# A minibinder against a class I SAM-dependent methyltransferase

A leucine on a surface helix marks this site on a class I SAM-dependent methyltransferase from Alphaproteobacteria. Small alanines and glycines surround it, and a nearby loop contributes a phenylalanine. All structures and effects on binding described here come from computation rather than experiment.

Target sequence: MSYDEIGAARYDDDPEHRLPPEEVETWLAVMTALAGKERPPARVLDIGAGTGLLTVALKAAGYAVSGLEPSGPMVERALERNPALRRHDFVVGASDDAALFAAGTFDWIVSRQVLCHLVDPHRAFSAWAGWLRPGGRVLLVDGFWRASDWPAAERARQPFAAVQSARPVAEALSSVGFEILRAGPFGELNLARAGLWPGTTPRYLVAARKGTPATGG

Starting minibinder, 67 residues: MDYEKLSEAEQAELFSKTVQRLMNEDGVSPEQLRKAYLSPDPILEYTAADGRRVRTNLLFDIDEVID

This is the structural model for those sequences.
Amino acid sequence: MSYDEIGAARYDDDPEHRLPPEEVETWLAVMTALAGKERPPARVLDIGAGTGLLTVALKAAGYAVSGLEPSGPMVERALERNPALRRHDFVVGASDDAALFAAGTFDWIVSRQVLCHLVDPHRAFSAWAGWLRPGGRVLLVDGFWRASDWPAAERARQPFAAVQSARPVAEALSSVGFEILRAGPFGELNLARAGLWPGTTPRYLVAARKGTPATGG
Amino acid sequence: MDYEKLSEAEQAELFSKTVQRLMNEDGVSPEQLRKAYLSPDPILEYTAADGRRVRTNLLFDIDEVID
């Protein structure tokens, strides 16, 4: 999703977009639990970096973070609000544009509230798989949005706009060669959010590893 | 309720409502909830606002008064 200057200025006013420290801790805990050698200063791509909330949190945790964001105004907002972020931390571009990064550039790919906007998940996931080193990981988190949260035309083009389980996302990742490590409701995160923002949409996650070839029986 | 018939989205919604109820109505702290959730069997024992001792399974929102 791309935002103009006005939309970017007000993006974090929506409770669904906020990222409190308690939620950040749940992300970091999952990444630590599922990492092999992909610990800080591991290279992380934050897809759909937006106003930089997850980007800055991962940088503060010691990761080497790049943000990919299609909206120039959102990047400007991120830099304005987060003095620890630098312009060279970001690339402005679409998440399914495979040419944006060299193969094997990253140890982790993370995304927050991007899956629901994908028009062609297989194209996007194929690009992401290419950007990861062999054995690299993804942590993809989104909401169990309702069909009524979307204009009908937008929902019709977005396969993951209103999923009722993590399974369709996990199946799409598996189809491009990922091994699923965890998929389903993100209970730790949902507990943290329920205490802070009653009525916000519960989240799910899919965590996966870029597959390695079978070595034979 | 029949939890195995709920979608993951419905299960997550019920979980969030249960957490809110325990915190808002019975004063259960976020730390108590997190500790119980991370245990192998997510059972919470607490003192309800009315003084009863209660055992709750966080996955199924099933309360049992235990004195």
């Amino acid at each position: 999703m791309s935002y103009d200057e006005i939309g970017a200025a007000r993006y974090d006013d929506d409770p669904e977009h906020r990222l409190p420290p308690e939620e950040v801790e749940t992300w970091l805990a999952v990444m630590t639990a599922l990492a092999g050698k992909e610990r800080p200063p591991a290279r992380v791509l934050d897809i759909g970096a937006g106003t930089g909330l997850l980007t800055v949190a991962l940088k503060a945790a010691g990761y080497a973070v790049s943000g990919l964001e299609p909206s120039g105004p959102m990047v400007e907002r991120a830099l304005e609000r987060n003095p620890a972020l630098r312009r060279h931390d970001f690339v402005v571009g679409a998440s399914d544009d495979a040419a944006l990064f060299a193969a094997g550039t990253f140890d982790w790919i993370v995304s927050r509230q991007v899956l629901c906007h994908l028009v062609d998940p297989h194209r996007a996931f194929s690009a992401w798989a290419g950007w990861l080193r062999p054995g690299g990981r993804v942590l993809l988190v989104d909401g169990f949005w309702r069909a009524s949260d979307w204009p009908a035309a937008e929902r019709a083009r977005q396969p993951f706009a209103a999923v009722q389980s993590a399974r369709p996302v996990a199946e799409a990742l598996s189809s491009v060669g990922f091994e699923i490590l965890r998929a389903g409701p993100f209970g730790e995160l949902n507990l943290a959010r329920a205490g802070l923002w009653p009525g916000t949409t519960p989240r799910y996650l899919v965590a996966a590893r870029k597959g390695t070839p079978a070595t034979g029986g | 309720m029949d939890y195995e018939k709920l979608s993951e989205a419905e299960q997550a919604e019920l979980f969030s409502k249960t957490v809110q109820r325990l915190m808002n109505e019975d004063g259960v702290s976020p730390e108590q909830l997190r500790k119980a959730y991370l245990s192998p069997d997510p059972i919470l024992e607490y003192t309800a606002a009315d003084g009863r001792r209660v055992r709750t399974n966080l996955l199924f929102d099933i309360d049992e008064v235990i004195d």

The binder's first helix runs from target Phe144 and Gln164 to Ala194 and Gly195, while its second helix meets the leucine, Leu191. Mutations are always in the binder, and residues numbered above 67 always belong to the target. Each mutant is made from, and compared with, the best design so far, called the working design.

## The first helix and first strand

The first mutant combines E8Y and Y37T. Binder Glu8 rests against Phe144, Ser165 and Pro185 and hydrogen-bonds to the backbone of Gln164 and Ala166, while Tyr37, in the first strand, covers Gly187, Glu188 and Leu191. With both mutations in the binder, predicted affinity falls sharply. No reliable bound structure emerges, so the cause could lie at either position.

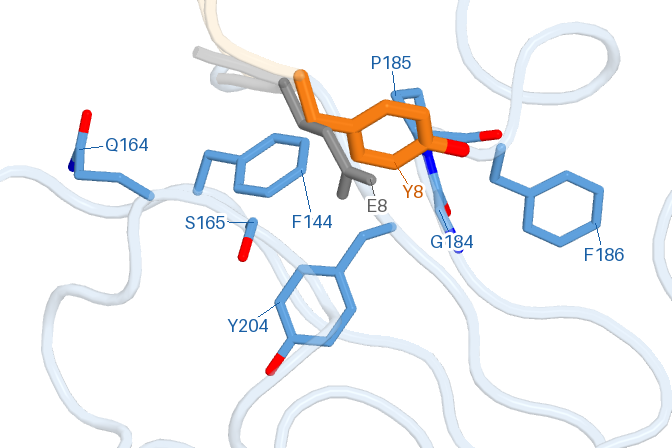
E8Y is overlaid on the earlier pose near target Phe144, Gln164 and Pro185, with the old side chain gray, the new one orange and the target blue. Each close-up shows one of several predicted models, with close polar atoms joined by dashes; the text goes by what most predictions agree on, which may be fewer bonds.

A9E and M23H alter opposite ends of the first helix, where Ala9 meets Phe144 and Gln164 and Met23 meets Gly195. Predicted binding is far worse than that of the working design. The mutant cannot be placed with confidence. A charged glutamate may fit poorly beside Phe144, but the histidine could also contribute.

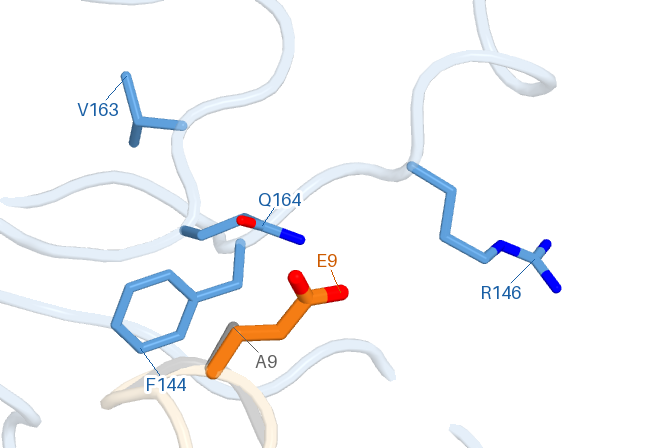
A9E is shown with target Phe144, Arg146 and Gln164.

## Along the Leu191 helix

P30Y replaces a proline in the binder's second helix that only grazes Leu191. It yields a binder expected to grip the target more firmly, and this becomes the working design. Tyr30 lies against target Glu22, Leu191 and Ala192, so its ring probably covers surface that proline cannot reach.

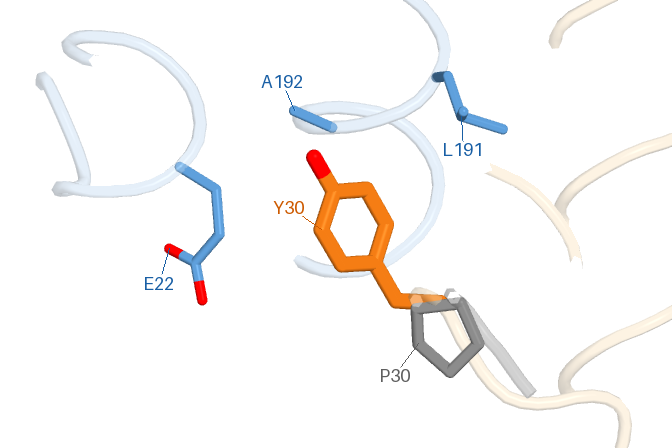
P30Y is shown with target Glu22, Leu191 and Ala192.

Q20A shortens a first-helix glutamine that touches Ala194 and Pro198, and P42G changes a second-strand residue with no lasting target contact. Computed affinity rises, and both are carried forward. Ala20 retains Ala194, binder Met23 gains Leu191 and Ala194, and Asn24 hydrogen-bonds to the Gly195 backbone, although binder Val19 and Tyr37 give up contacts. The smaller side chain may let the helix end settle closer, but its effect is not separated from that of P42G.

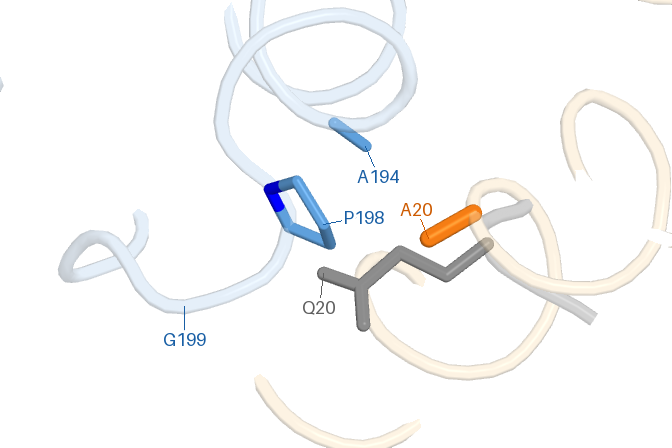
Q20A is shown with target Ala194 and Pro198.

## Charged and polar positions around the site

E8D shortens the glutamate beside Phe144, and M23R replaces the methionine now spanning Leu191, Ala194 and Gly195. Modelled binding is worse than that of the working design. Asp8 loses the hydrogen bond to Ala166, and Arg23 touches only Gly195. Aspartate may be too short to make that bond, though the lost methionine packing could matter too.

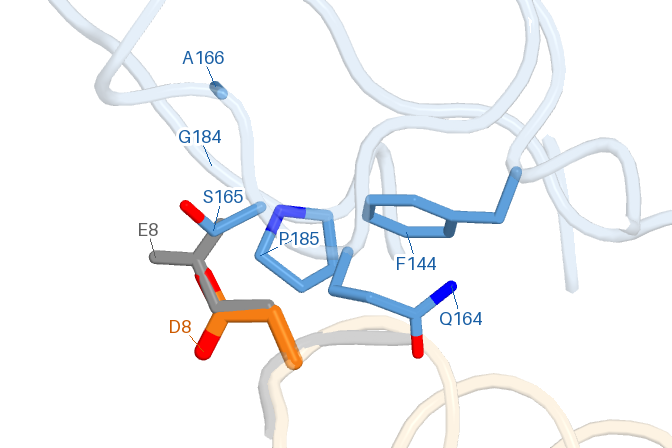
E8D is shown with target Phe144, Ser165 and Ala166.

Q32E and R34K fall in the second helix, where Gln32 makes no steady contact and Arg34 brushes Leu191. The pair yields a firmer predicted grip, and both enter the working design. Lys34 packs against Leu191 and binder Tyr30 settles against target Glu22, while Glu32 stays off the interface. Lysine's hydrocarbon stem may suit the leucine, but an indirect contribution from Glu32 remains possible.

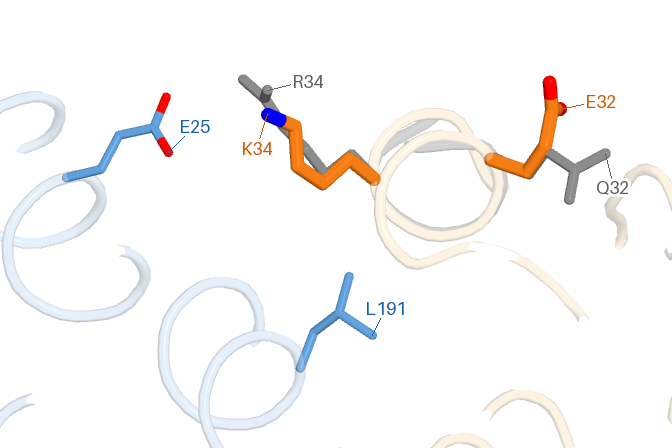
R34K and Q32E are shown with target Glu25 and Leu191.

S16T, at a first-helix serine that skims Asn190, Ala194 and Pro202, is paired with M23R, at the methionine over Leu191. Predicted affinity holds, and the working design is unchanged. Thr16 remains loosely engaged. Arg23 now forms a salt bridge with target Glu22 and hydrogen-bonds to the backbone of Leu191 and Ala192, gains perhaps offset by the cost of stripping water from its charge.

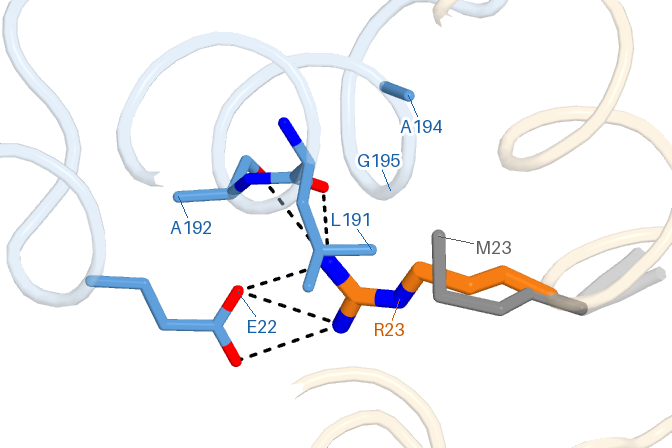
M23R is shown with target Glu22, Leu191 and Ala192.

S16N alone changes the same lightly engaged serine. Computed binding is on par with that of the working design, and the mutation is not kept. Asn16 sits more closely on Asn190, Ala194 and Pro202, but binder Phe15 leaves Gly187 and Met23 leaves Ala194, which suggests an even trade.

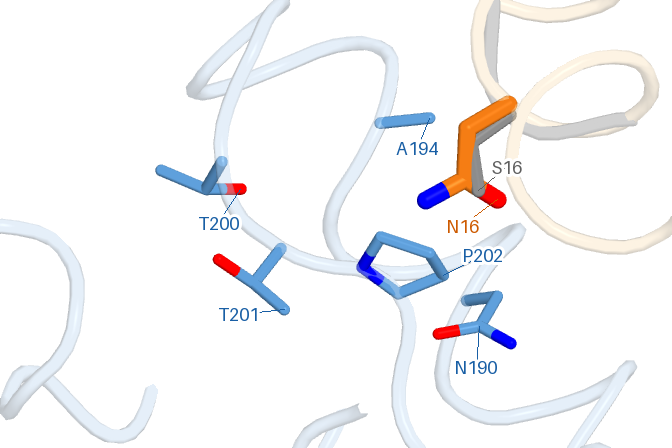
S16N is shown with target Asn190, Ala194 and Pro202.

## From the Gln164 loop to Gly195

S7H replaces a loop serine, just before the first helix, that makes glancing contact with Gln164. It yields a binder predicted to grip far less firmly. His7 finds no stable partner, and binder Ala20 and Met23 lose packing as Val19 and Tyr37 regain it. The serine may help position the helix, but the contacts do not explain so large a loss.

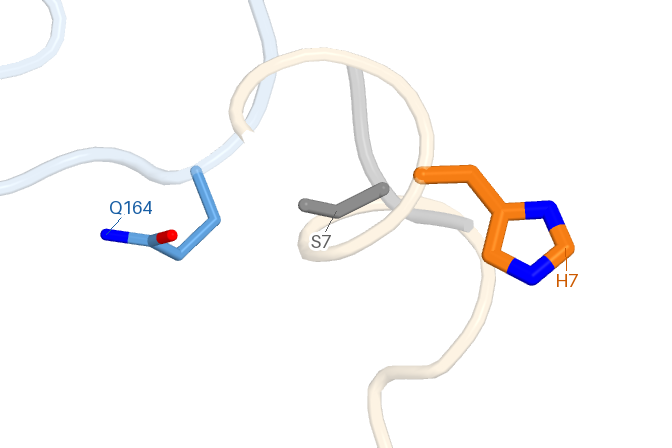
S7H is shown with target Gln164.

N24Q lengthens the asparagine that touches Gly195 and hydrogen-bonds to its backbone. Modelled affinity holds, and Asn24 stays. Gln24 gives up Gly195 to rest on Pro198, so the hydrogen bond appears replaceable.

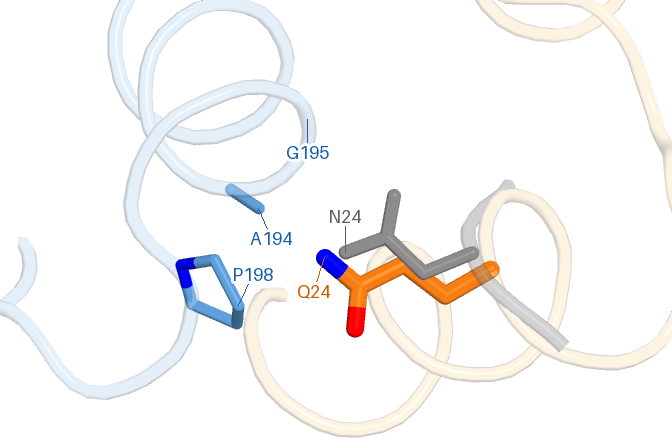
N24Q is shown with target Gly195 and Pro198.

A12F enlarges a first-helix alanine nestled among Phe144, Pro185 and Pro202, and N24D puts a charge on the residue bonded to Gly195. Predicted binding is far below that of the working design. No dependable pose is found. Phenylalanine may overfill the space, and an aspartate side chain cannot donate a hydrogen bond, but neither effect is isolated.

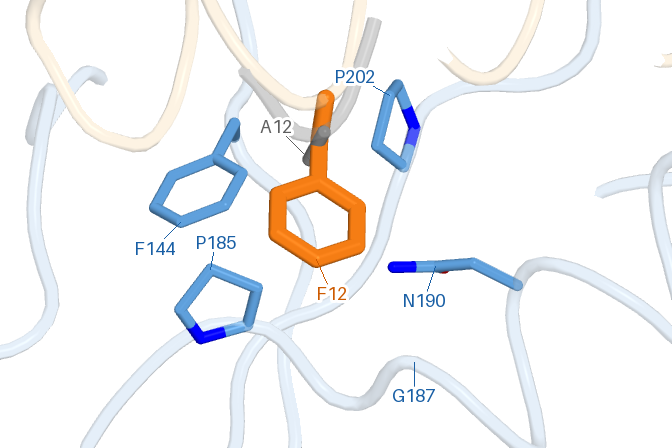
A12F is shown with target Phe144, Pro185 and Pro202.

## The surface around Leu191 and Ala194

M23Y replaces the methionine on Leu191, Ala194 and Gly195, while L38P changes a first-strand leucine with no steady target contact. The resulting binder is expected to hold the target much less firmly. Tyr23 reaches only Gly195. Its rigid ring may fit poorly, or proline may disturb the strand and thus the fold.

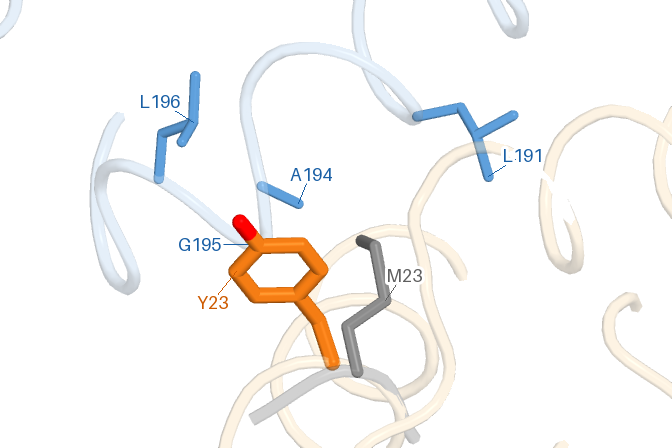
M23Y is shown with target Leu191, Ala194 and Gly195.

S16D changes the serine near Asn190, and Y30L removes the ring lying on target Glu22, Leu191 and Ala192. Computed affinity drops steeply. Leu30 keeps only Leu191, Asp16 touches Asn190, and binder Ala12 and Phe15 lose contacts. Reduced coverage at position 30 and an unpartnered charge at 16 are both plausible causes.

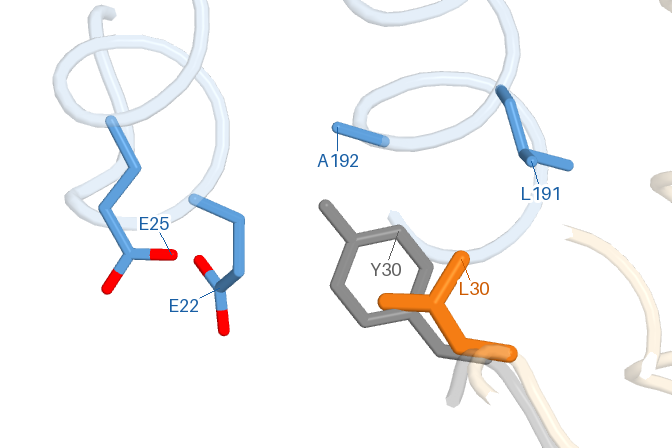
Y30L is shown with target Glu22, Leu191 and Ala192.

A20G and K34G remove side chains resting on Ala194 and Leu191, respectively. Predicted binding is weaker than that of the working design. Each glycine scarcely reaches its partner, and binder Tyr30 leaves target Glu22. Glycine probably costs helix stability as well as packing.

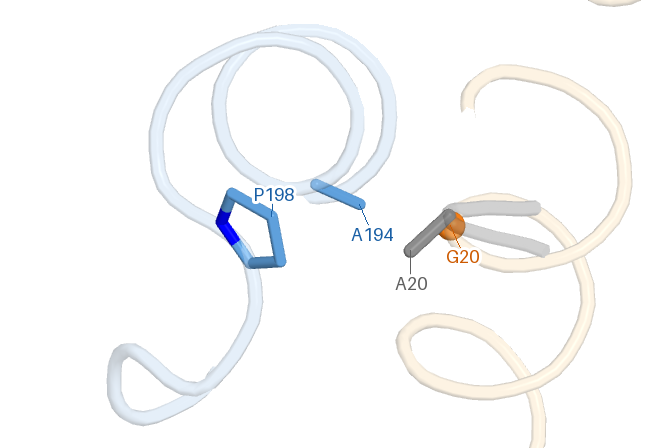
A20G is shown with target Ala194 and Pro198.

M23K replaces the methionine across Leu191, Ala194 and Gly195, and R52K changes a third-strand residue off the interface. The mutant is modelled to grip about as firmly and is not adopted. Lys23 hydrogen-bonds to the backbone of Leu191, Ala192 and Ala194, which may compensate for the lost nonpolar packing.

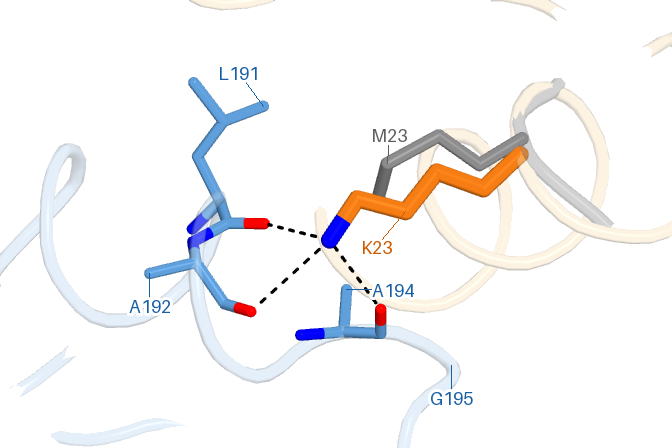
M23K is shown with target Leu191, Ala192 and Ala194.

## The contact faces of the binder helices

E8W and S16F put aromatic rings in place of the glutamate bonded to Ala166 and the serine skimming Asn190. Predicted affinity holds, and neither is kept. Trp8 loses the Ala166 hydrogen bond but extends to Arg167, Ala183 and Gly184, while Phe16 spreads over a patch including Arg193, Pro198 and Pro202. Both positions evidently have room, but the contacts do not explain why the added packing brings no gain.

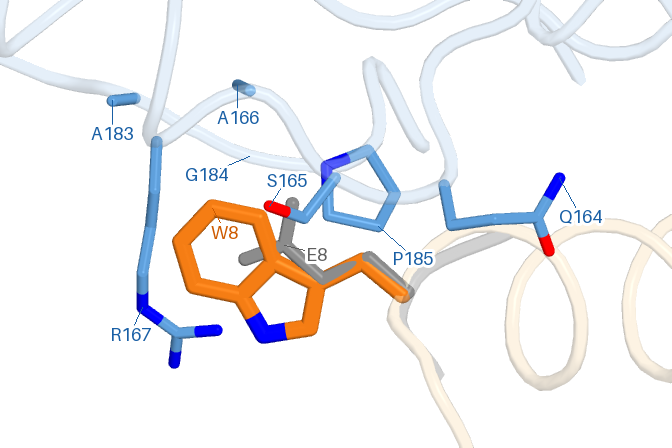
E8W is shown with target Ala166, Arg167 and Pro185.

V19I enlarges a first-helix valine that touches Leu191. Computed binding is about level with that of the working design, which keeps valine. Ile19 adds Ala194 while binder Ala20 and Met23 lose it, suggesting that these neighbors compete for the same surface.

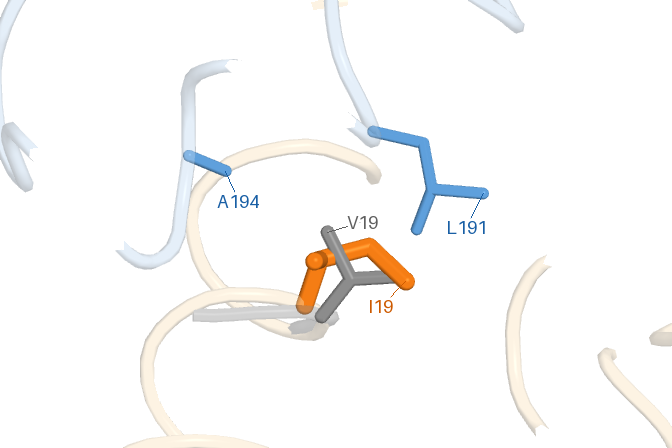
V19I is shown with target Leu191 and Ala194.

A20T replaces the alanine on Ala194, and Y30P exchanges the tyrosine on target Glu22, Leu191 and Ala192 for the original proline. Together they yield a looser predicted grip. Pro30 hardly reaches Leu191, Thr20 shifts to Pro198, and binder Asn24 releases Gly195. Losing tyrosine is a likely cause, given the effect of P30Y alone, though threonine may contribute.

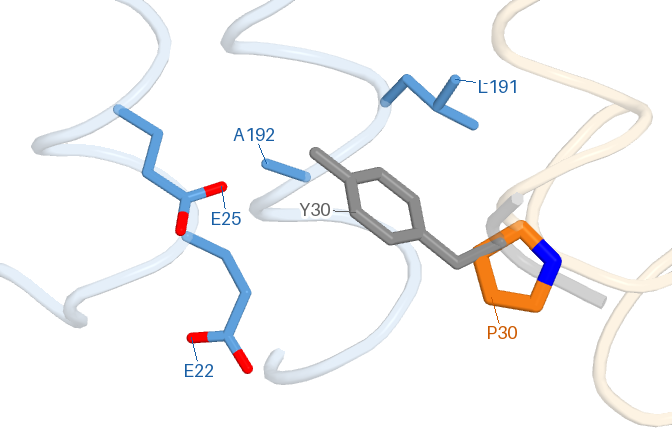
Y30P is shown with target Glu22, Leu191 and Ala192.

## The whole interface

The best design in the series carries Q20A, P30Y, Q32E, R34K and P42G. Its predicted binding is far better than that of the start, and its interface is modelled with confidence.

Final sequence: MDYEKLSEAEQAELFSKTVARLMNEDGVSYEELKKAYLSPDGILEYTAADGRRVRTNLLFDIDEVID

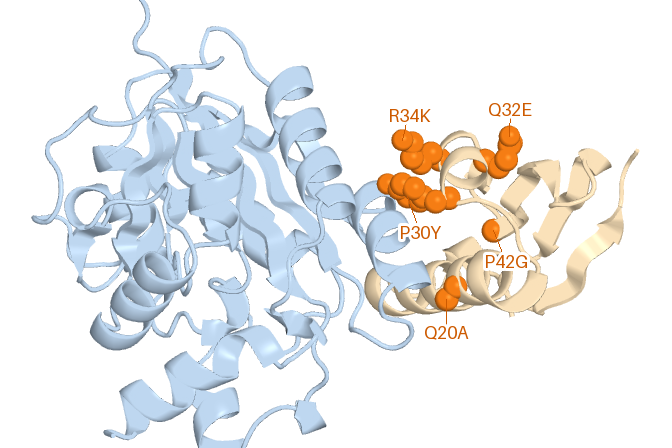
The final complex has the target in pale blue and the binder in pale orange, with side chains that differ from the start as orange spheres.

The predictions favor a binder that surrounds target Leu191 with nonpolar surface, here from Phe15, Val19, Met23, Tyr30, Leu33 and the stem of Lys34. Tyrosine at position 30 has the clearest support, because it improves predicted binding on its own. Binder position 23 suits a long, flexible chain, either methionine or a basic residue able to reach the target backbone. Beside Ala194 and Gly195, the favored designs have alanine at 20 and an amide at 24.

At the Phe144 end, they keep small alanines at binder positions 9 and 12, backbone hydrogen bonds to Gln164, and a salt bridge from binder Glu13 to Arg146. Position 8 accommodates glutamate or tryptophan, and position 16 accepts uncharged residues of varied size without predicted benefit.

The predictions argue directly against histidine in place of binder Ser7. With less certainty, because the mutations come in pairs, they also disfavor larger residues at 9 and 12, aspartate at 8, 16 or 24, rings at 23, glycine at the helical contacts, and proline in the first strand.